# Fitting a helical minibinder to an acidic edge and an aromatic patch

The site on this Immunity protein 35 domain-containing protein from Actinomycetes mixes two kinds of chemistry. Its strands expose phenylalanines and valines among charged residues, while the neighbouring loops are rich in aspartate and glutamate. A binder has to cover the nonpolar surface without stranding the polar groups around it.

Target sequence: MAAERYRADSENGDHVADPSARTLTRLIATLDLADNTFVVIQPDDEDPDWFTSVVLLDPHTYEVERRDQRTSEHGKATMTNPATIAHDLTTWMTSRDLPDQPPRPTHFQNTP

Starting binder sequence: QFVNVEEAAEAIEELMISKGFSKTSIEIVRRWLSSFERLVAKNGGISEDVVIDVLEELYDLVKETNDIGYIRARAAQLRRRIQRQ

The predicted pose of the binder on its target:
Amino acid sequence: MAAERYRADSENGDHVADPSARTLTRLIATLDLADNTFVVIQPDDEDPDWFTSVVLLDPHTYEVERRDQRTSEHGKATMTNPATIAHDLTTWMTSRDLPDQPPRPTHFQNTP
Amino acid sequence: QFVNVEEAAEAIEELMISKGFSKTSIEIVRRWLSSFERLVAKNGGISEDVVIDVLEELYDLVKETNDIGYIRARAAQLRRRIQRQ
Repeated sequence: MAAERYRADSENGDHVADPSARTLTRLIATLDLADNTFVVIQPDDEDPDWFTSVVLLDPHTYEVERRDQRTSEHGKATMTNPATIAHDLTTWMTSRDLPDQPPRPTHFQNTP
Repeated sequence: QFVNVEEAAEAIEELMISKGFSKTSIEIVRRWLSSFERLVAKNGGISEDVVIDVLEELYDLVKETNDIGYIRARAAQLRRRIQRQ
């Protein structure tokens, strides 16, 4: 099952195809208030149906956003742990690819 | 129509301020816009006209929506377009 479906793009121009949770942890942990404050992850499509992003707000705090046009889902959370954020995002992102989405738990997988 | 990258960047920032975007959102976009200025300044790099066209598209997007998350996602795609030249 090939999974070159997502791209992560950081403010500074770094990009990673199909980032693992470990790679996302690194991208988030290396965000910097001076010149690399966010990373966006979205499908590698011309007109993406969803995106998620992580924005560094201060040295210890991130704003995490999730948007899915198909479901009208839009959520924001303030989080502090890059590894927890990365795992949460990875779970959310891979659930976007499931052909049968409706029976998912509705607690959003927001368990940091 | 913008004359140069600096004018386009200033116009985007002013539009965001007038639409009431948060200070944090405006600062993030400002830094992102500064990365385009650096790309143009680098020798052998990118045509200023190409960057201006991208910034005009971004300006139009900011006119259409207050959704900073969507604006950032689209901006990342637009920069990738430039970098793939």

The 85-residue binder meets the site mainly through helices 2 and 4. It is the first lead, and each mutant is made from, and compared with, the current lead. All structures and binding effects here are computed, not measured, and may be mistaken.

## 1. W32Y and Q83H

This pair is predicted to weaken binding greatly. On helix 2, W32 packs against target E11 and F38, while Q83 on helix 4 only grazes target G13. The mutant has no reliable bound model, so neither substitution can be singled out.

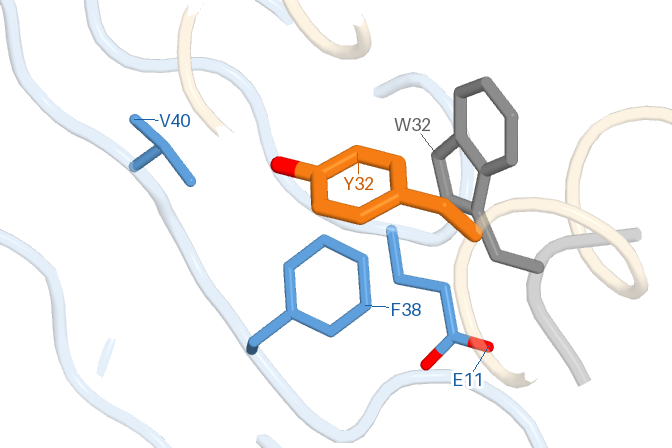
W32Y beside target E11, F38 and V40, with the old side chain gray, the new one orange and target residues blue. In every panel, a dashed line is a polar contact in that particular model; some don't hold up in repeat predictions, and the text doesn't count them.

## 2. R72M and A73I

For R72M with A73I, the predicted call is much worse. Binder R72 lies against target F38 and forms a salt bridge with E65; its neighbour A73 packs on target F51 and makes a backbone hydrogen bond to Q42. No dependable placement emerges. Methionine gives up the charge, and branched isoleucine may crowd a close fit.

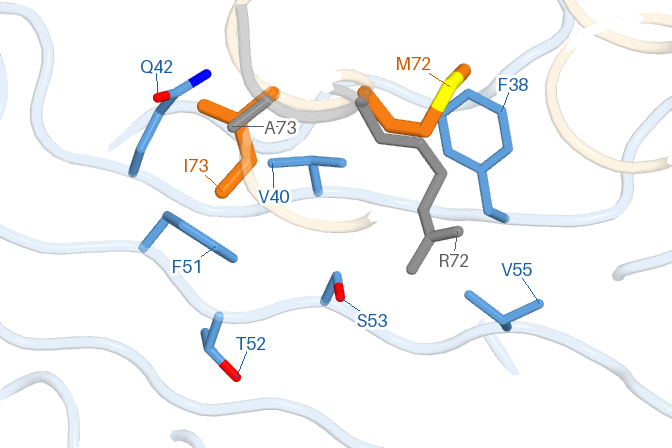
R72M and A73I laid onto the earlier design's pose, near target F38, Q42 and F51.

## 3. R79K and R80E

Relative to the current lead, these substitutions are expected to reduce binding. On helix 4, R79 hydrogen-bonds to the backbone of target S10 and E11; lysine reaches only E11. E80 turns a like-charge encounter with target R7 into a salt bridge, but gives up contact with H15. Binder R31 also loses its salt bridge to target E11. The new charge pair apparently cannot offset the losses.

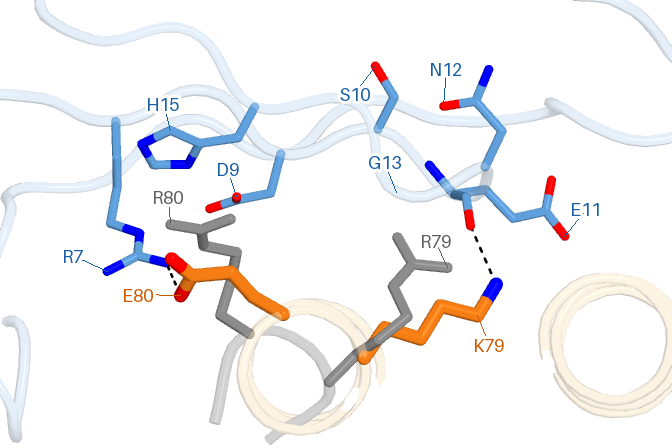
R79K and R80E with target R7, S10, E11 and H15.

## 4. R79M

R79M alone weakens predicted binding. Methionine is long, but its side chain donates no hydrogen bonds, and it merely brushes target E11 and G13. Binder R31 also loses a hydrogen bond to target T37. Arginine's bonds to the target backbone seem to matter beyond the space it fills.

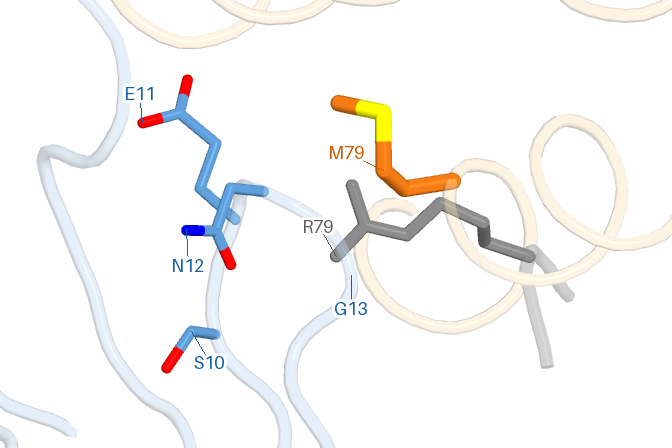
R79M beside target S10, E11, N12 and G13.

## 5. R79Y and R80A

The computed verdict on this pair is much worse. Tyrosine replaces the arginine that grips the backbone of target S10 and E11, while alanine removes the side chain bonded to target H15. With no trustworthy complex to inspect, those losses are only a plausible explanation.

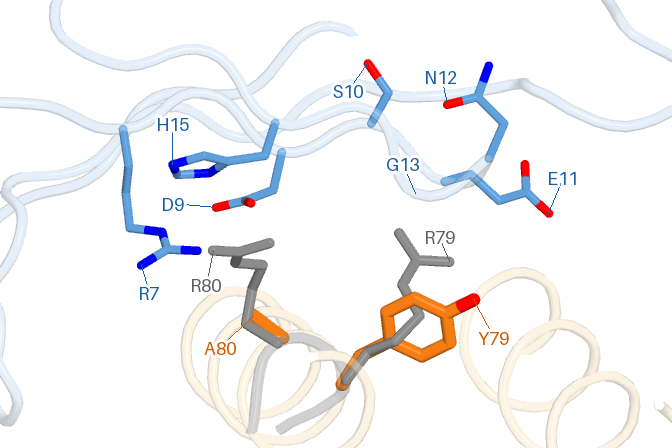
R79Y and R80A near target R7, S10, E11 and H15.

## 6. R31K and Q83I

The modelled effect of R31K with Q83I is to reduce binding. From helix 2, R31 forms a salt bridge with target E11 and a hydrogen bond to T37. Lysine keeps the charge but bonds only to the backbone of target A34, and I83 makes no lasting contact. Arginine's broad guanidinium group may be better at spanning several partners.

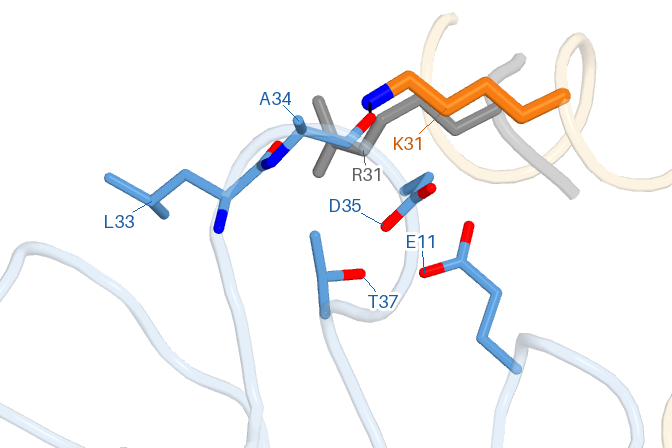
R31K among target E11, A34, D35 and T37.

## 7. I68M and R80S

Together, I68M and R80S are predicted to strengthen binding. Position 68 on helix 4 has no consistent target contact before or after. S80 gives up target H15, but packs against and hydrogen-bonds to R7, where arginine had placed a like charge.

Binder R31 trades target T37 for D35 and the A34 backbone, and W32 leaves target F38. Relief of repulsion is a reasonable explanation, though M68 may contribute. Both substitutions carry forward in the new lead.

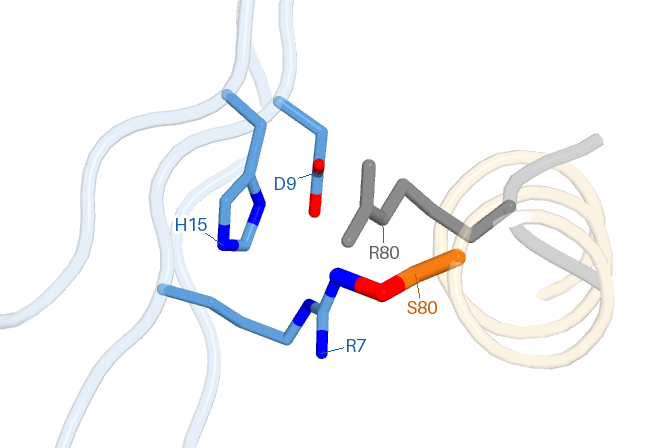
R80S with target R7, D9 and H15.

## 8. R31E and R79Q

Here the predicted call is much worse. R31E reverses a charge that sits beside target E11 and D35, and Q79 keeps none of arginine's backbone bonds. The binder adopts a different pose, with E31 paired to target R67. That salt bridge appears to be a poor replacement for the original attachments.

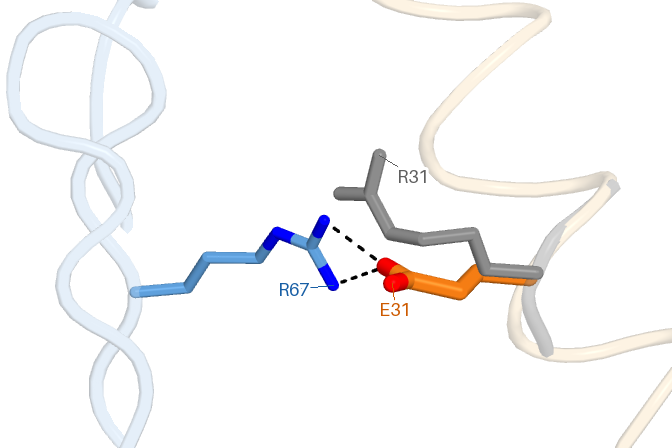
R31E near target R67, with the old binder laid onto the new pose.

## 9. A76F and R79N

Against the current lead, this mutant is expected to lose a great deal of binding. A76 on helix 4 packs against target D9, where a phenyl ring may not fit. Asparagine is probably too short to reach the target backbone as R79 does. No convincing complex is available to test either idea.

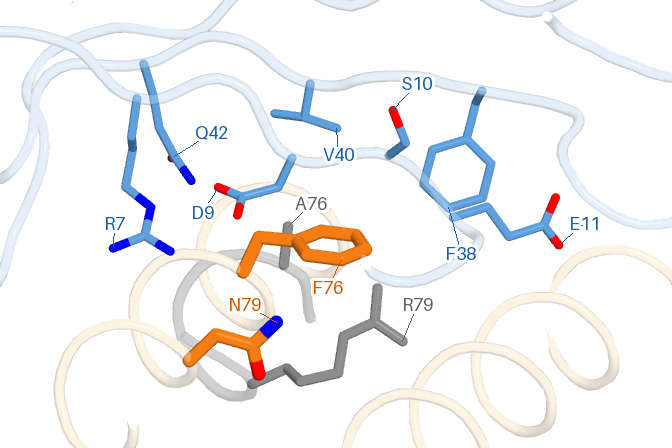
A76F and R79N near target D9, S10, E11 and F38.

## 10. Y70E and R72W

These helix 4 substitutions sharply weaken predicted binding. Y70 rests on target F51 and R67, and R72 on target F38. Glutamate would put a charge against an aromatic face, and tryptophan adds rigid bulk. Either could be responsible, as the mutant finds no well-defined pose.

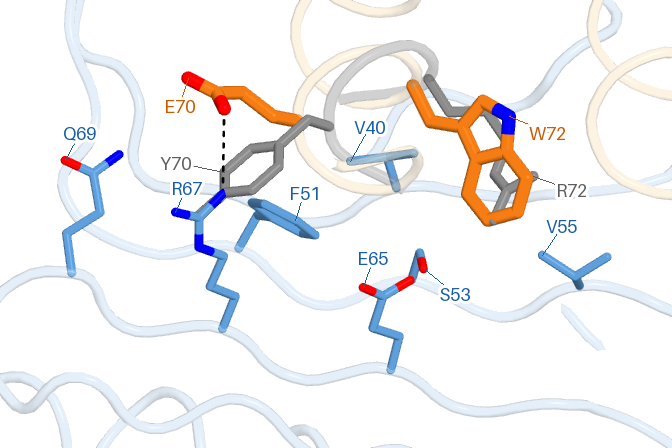
Y70E and R72W near target F51, V55, E65 and R67.

## 11. R72Q and R81K

For R72Q with R81K, the prediction is worse binding. The pose shifts, and Q72 leaves target F38 to hydrogen-bond with D9 and Q42. Near the end of helix 4, K81 fails to keep arginine's salt bridge to target E46, and S80 loses its bond to target R7. The new polar contacts seem not to repay these losses.

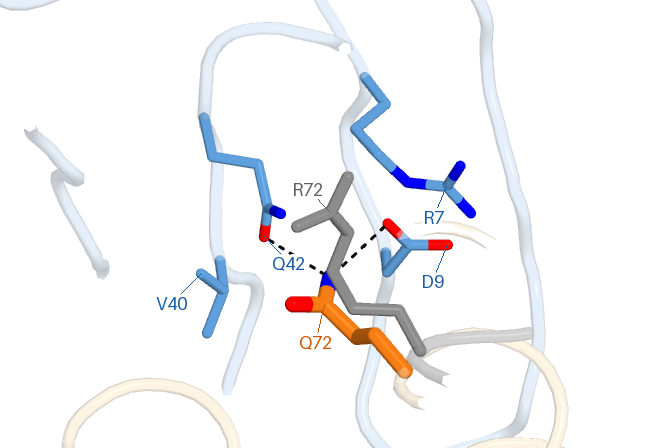
R72Q near target D9 and Q42, with the old binder laid onto the new pose.

## 12. R72L and S80L

This pair does essentially nothing to predicted binding. L72 packs on target F38 as arginine did, suggesting that nonpolar contact can be enough here. L80 still lies against target R7 without serine's hydrogen bond, while binder S35 gains a bond to the backbone of target E11. Gains and losses may cancel, and the lead keeps R72 and S80.

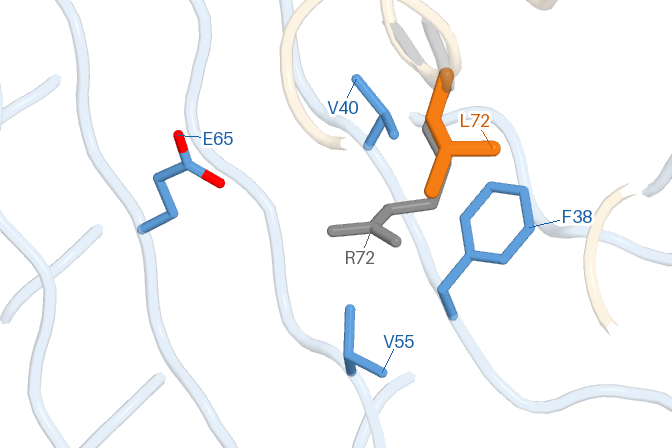
R72L with target F38, V40, V55 and E65.

## 13. R79H

R79H is predicted to weaken binding severely. Histidine packs against target G13 but loses the bonds to the S10 and E11 backbone. Binder Q77 also lets go of target E46 and P48. A short ring probably lacks the reach and donor geometry this position needs.

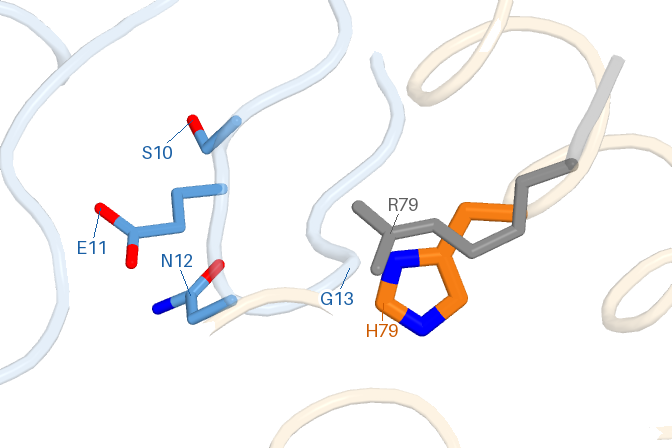
R79H beside target S10, E11, N12 and G13.

## 14. I28R and R81D

The computed call for this pair is worse. I28 on helix 2 packs against target F38, whereas arginine only skims nearby target residues, including V55 and L57. D81 exchanges a salt bridge with target E46 for one with R7. Lost hydrophobic packing could explain the result, but so could the charge reversal.

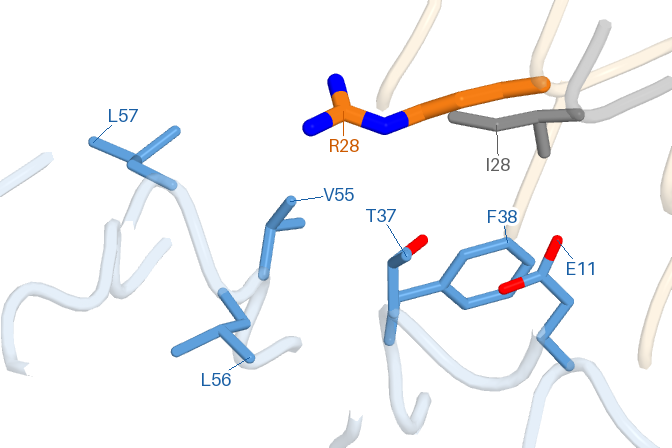
I28R near target E11, T37, F38, V55 and L57.

## 15. R31E and R79Y

Compared with the current lead, these substitutions are expected to reduce binding drastically, and no credible pose results. Both remove arginines that hold the target around E11. Binder E31 would also face target E11 and D35 with a like charge, making repulsion a likely contributor.

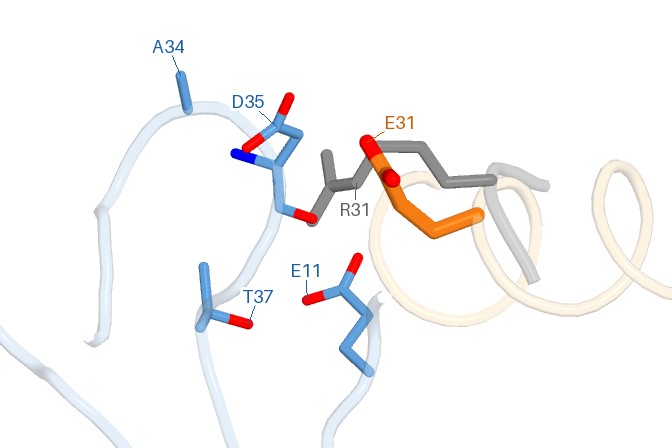
R31E laid onto the earlier design's pose, near target E11, A34, D35 and T37.

## 16. G69L

G69L greatly weakens modelled binding. Glycine on helix 4 makes only glancing contact with target F51, E65 and R67; leucine packs against these and R66. Farther along the helix, Q77 loses its bond to the backbone of target E46, and R84 its salt bridge to target D44. The added bulk may lever the helix away from that acidic loop.

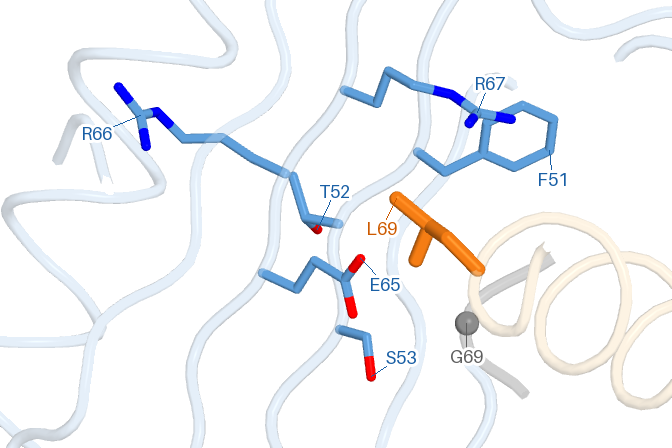
G69L against target F51, E65, R66 and R67.

## 17. W32F and Y70L

For W32F with Y70L, the predicted call is better. W32 has no stable target contact in the current lead, whereas F32 packs on target E11 and F38. L70 preserves tyrosine's contacts with target F51 and R67. Binder A76 and Q77 lose contacts with target D9 and D45, respectively. The compact nonpolar side chains may seat better, though their contributions cannot be separated. Both join the lead.

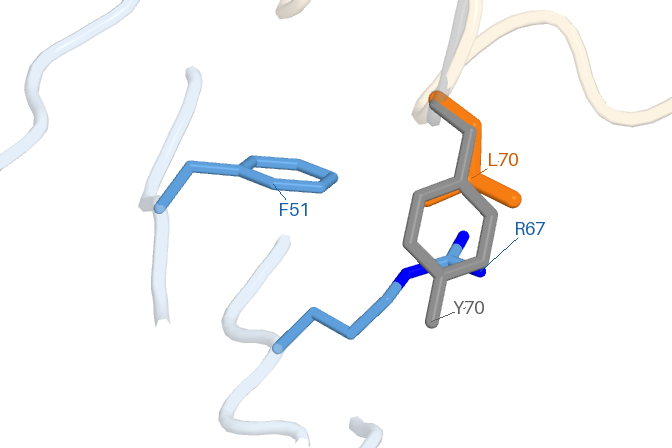
Y70L against target F51 and R67.

## 18. S35Q

The expected effect of S35Q is to improve binding. In the current lead, this helix 2 serine makes no persistent target contact. Glutamine hydrogen-bonds to the backbone of target E11, probably because its longer side chain spans the gap more easily. Q35 is carried forward.

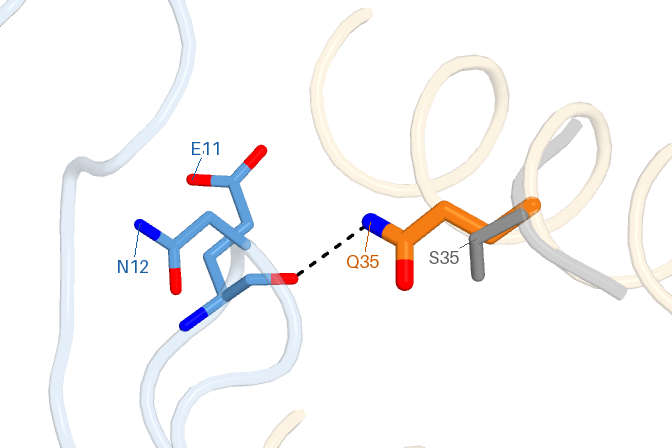
S35Q beside target E11 and N12.

## 19. F32V and Q77Y

This pair is predicted to weaken binding. V32 keeps contact with target F38 but no longer reaches E11. Y77 gives up glutamine's packing on target P48, lying instead against R7, D45 and E46 and bonding to the D45 backbone. Valine may be too small, though tyrosine could share the responsibility.

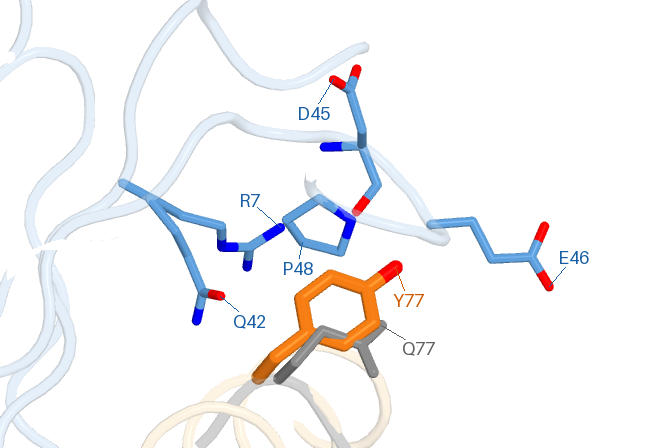
Q77Y among target R7, D45, E46 and P48.

## What the predictions favor

The best design is mutant 18, carrying W32F, S35Q, I68M, Y70L and R80S. Its interface is modelled with confidence, and its predicted binding is far better than the starting binder's.

Final binder sequence: QFVNVEEAAEAIEELMISKGFSKTSIEIVRRFLSQFERLVAKNGGISEDVVIDVLEELYDLVKETNDMGLIRARAAQLRSRIQRQ

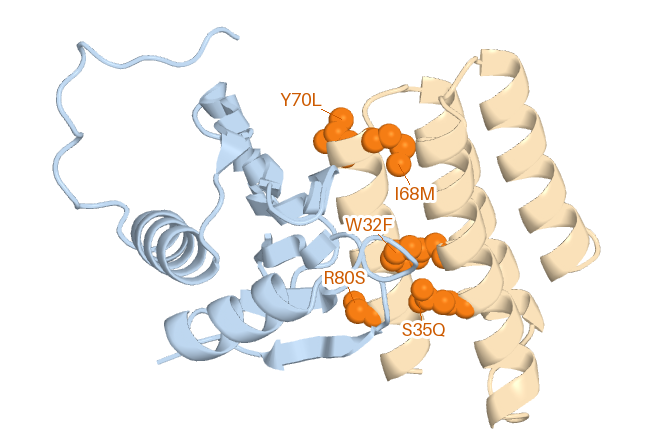
The final complex, with the target pale blue, the binder pale orange and side chains that differ from the start shown as orange spheres.

Around target E11, the predictions favor long hydrogen-bond donors. Binder R79 has the strongest support: every mutant replacing it fares worse, including the single substitutions. R31 supplies the salt bridge, and Q35 adds a bond to the target backbone.

Over the aromatic patch, they favor well-fitted nonpolar contact. Binder F32 covers target F38 alongside the arginine at 72, where leucine also seems tolerated. Leucine suits binder position 70, beside target R67, and A73 sits against target F51. Glycine is favored over leucine at 69, and small residues appear safest at 73 and 76, although those were changed only in pairs.

At the edges, the favored design places neutral S80 near target R7, pairs D67 with target R67, and meets the acidic D44–E46 loop with R74, Q77 and R84. The changes to avoid are replacing R79, putting an acid at 31, and adding bulk where helix 4 lies close to the target, even when that creates new contacts.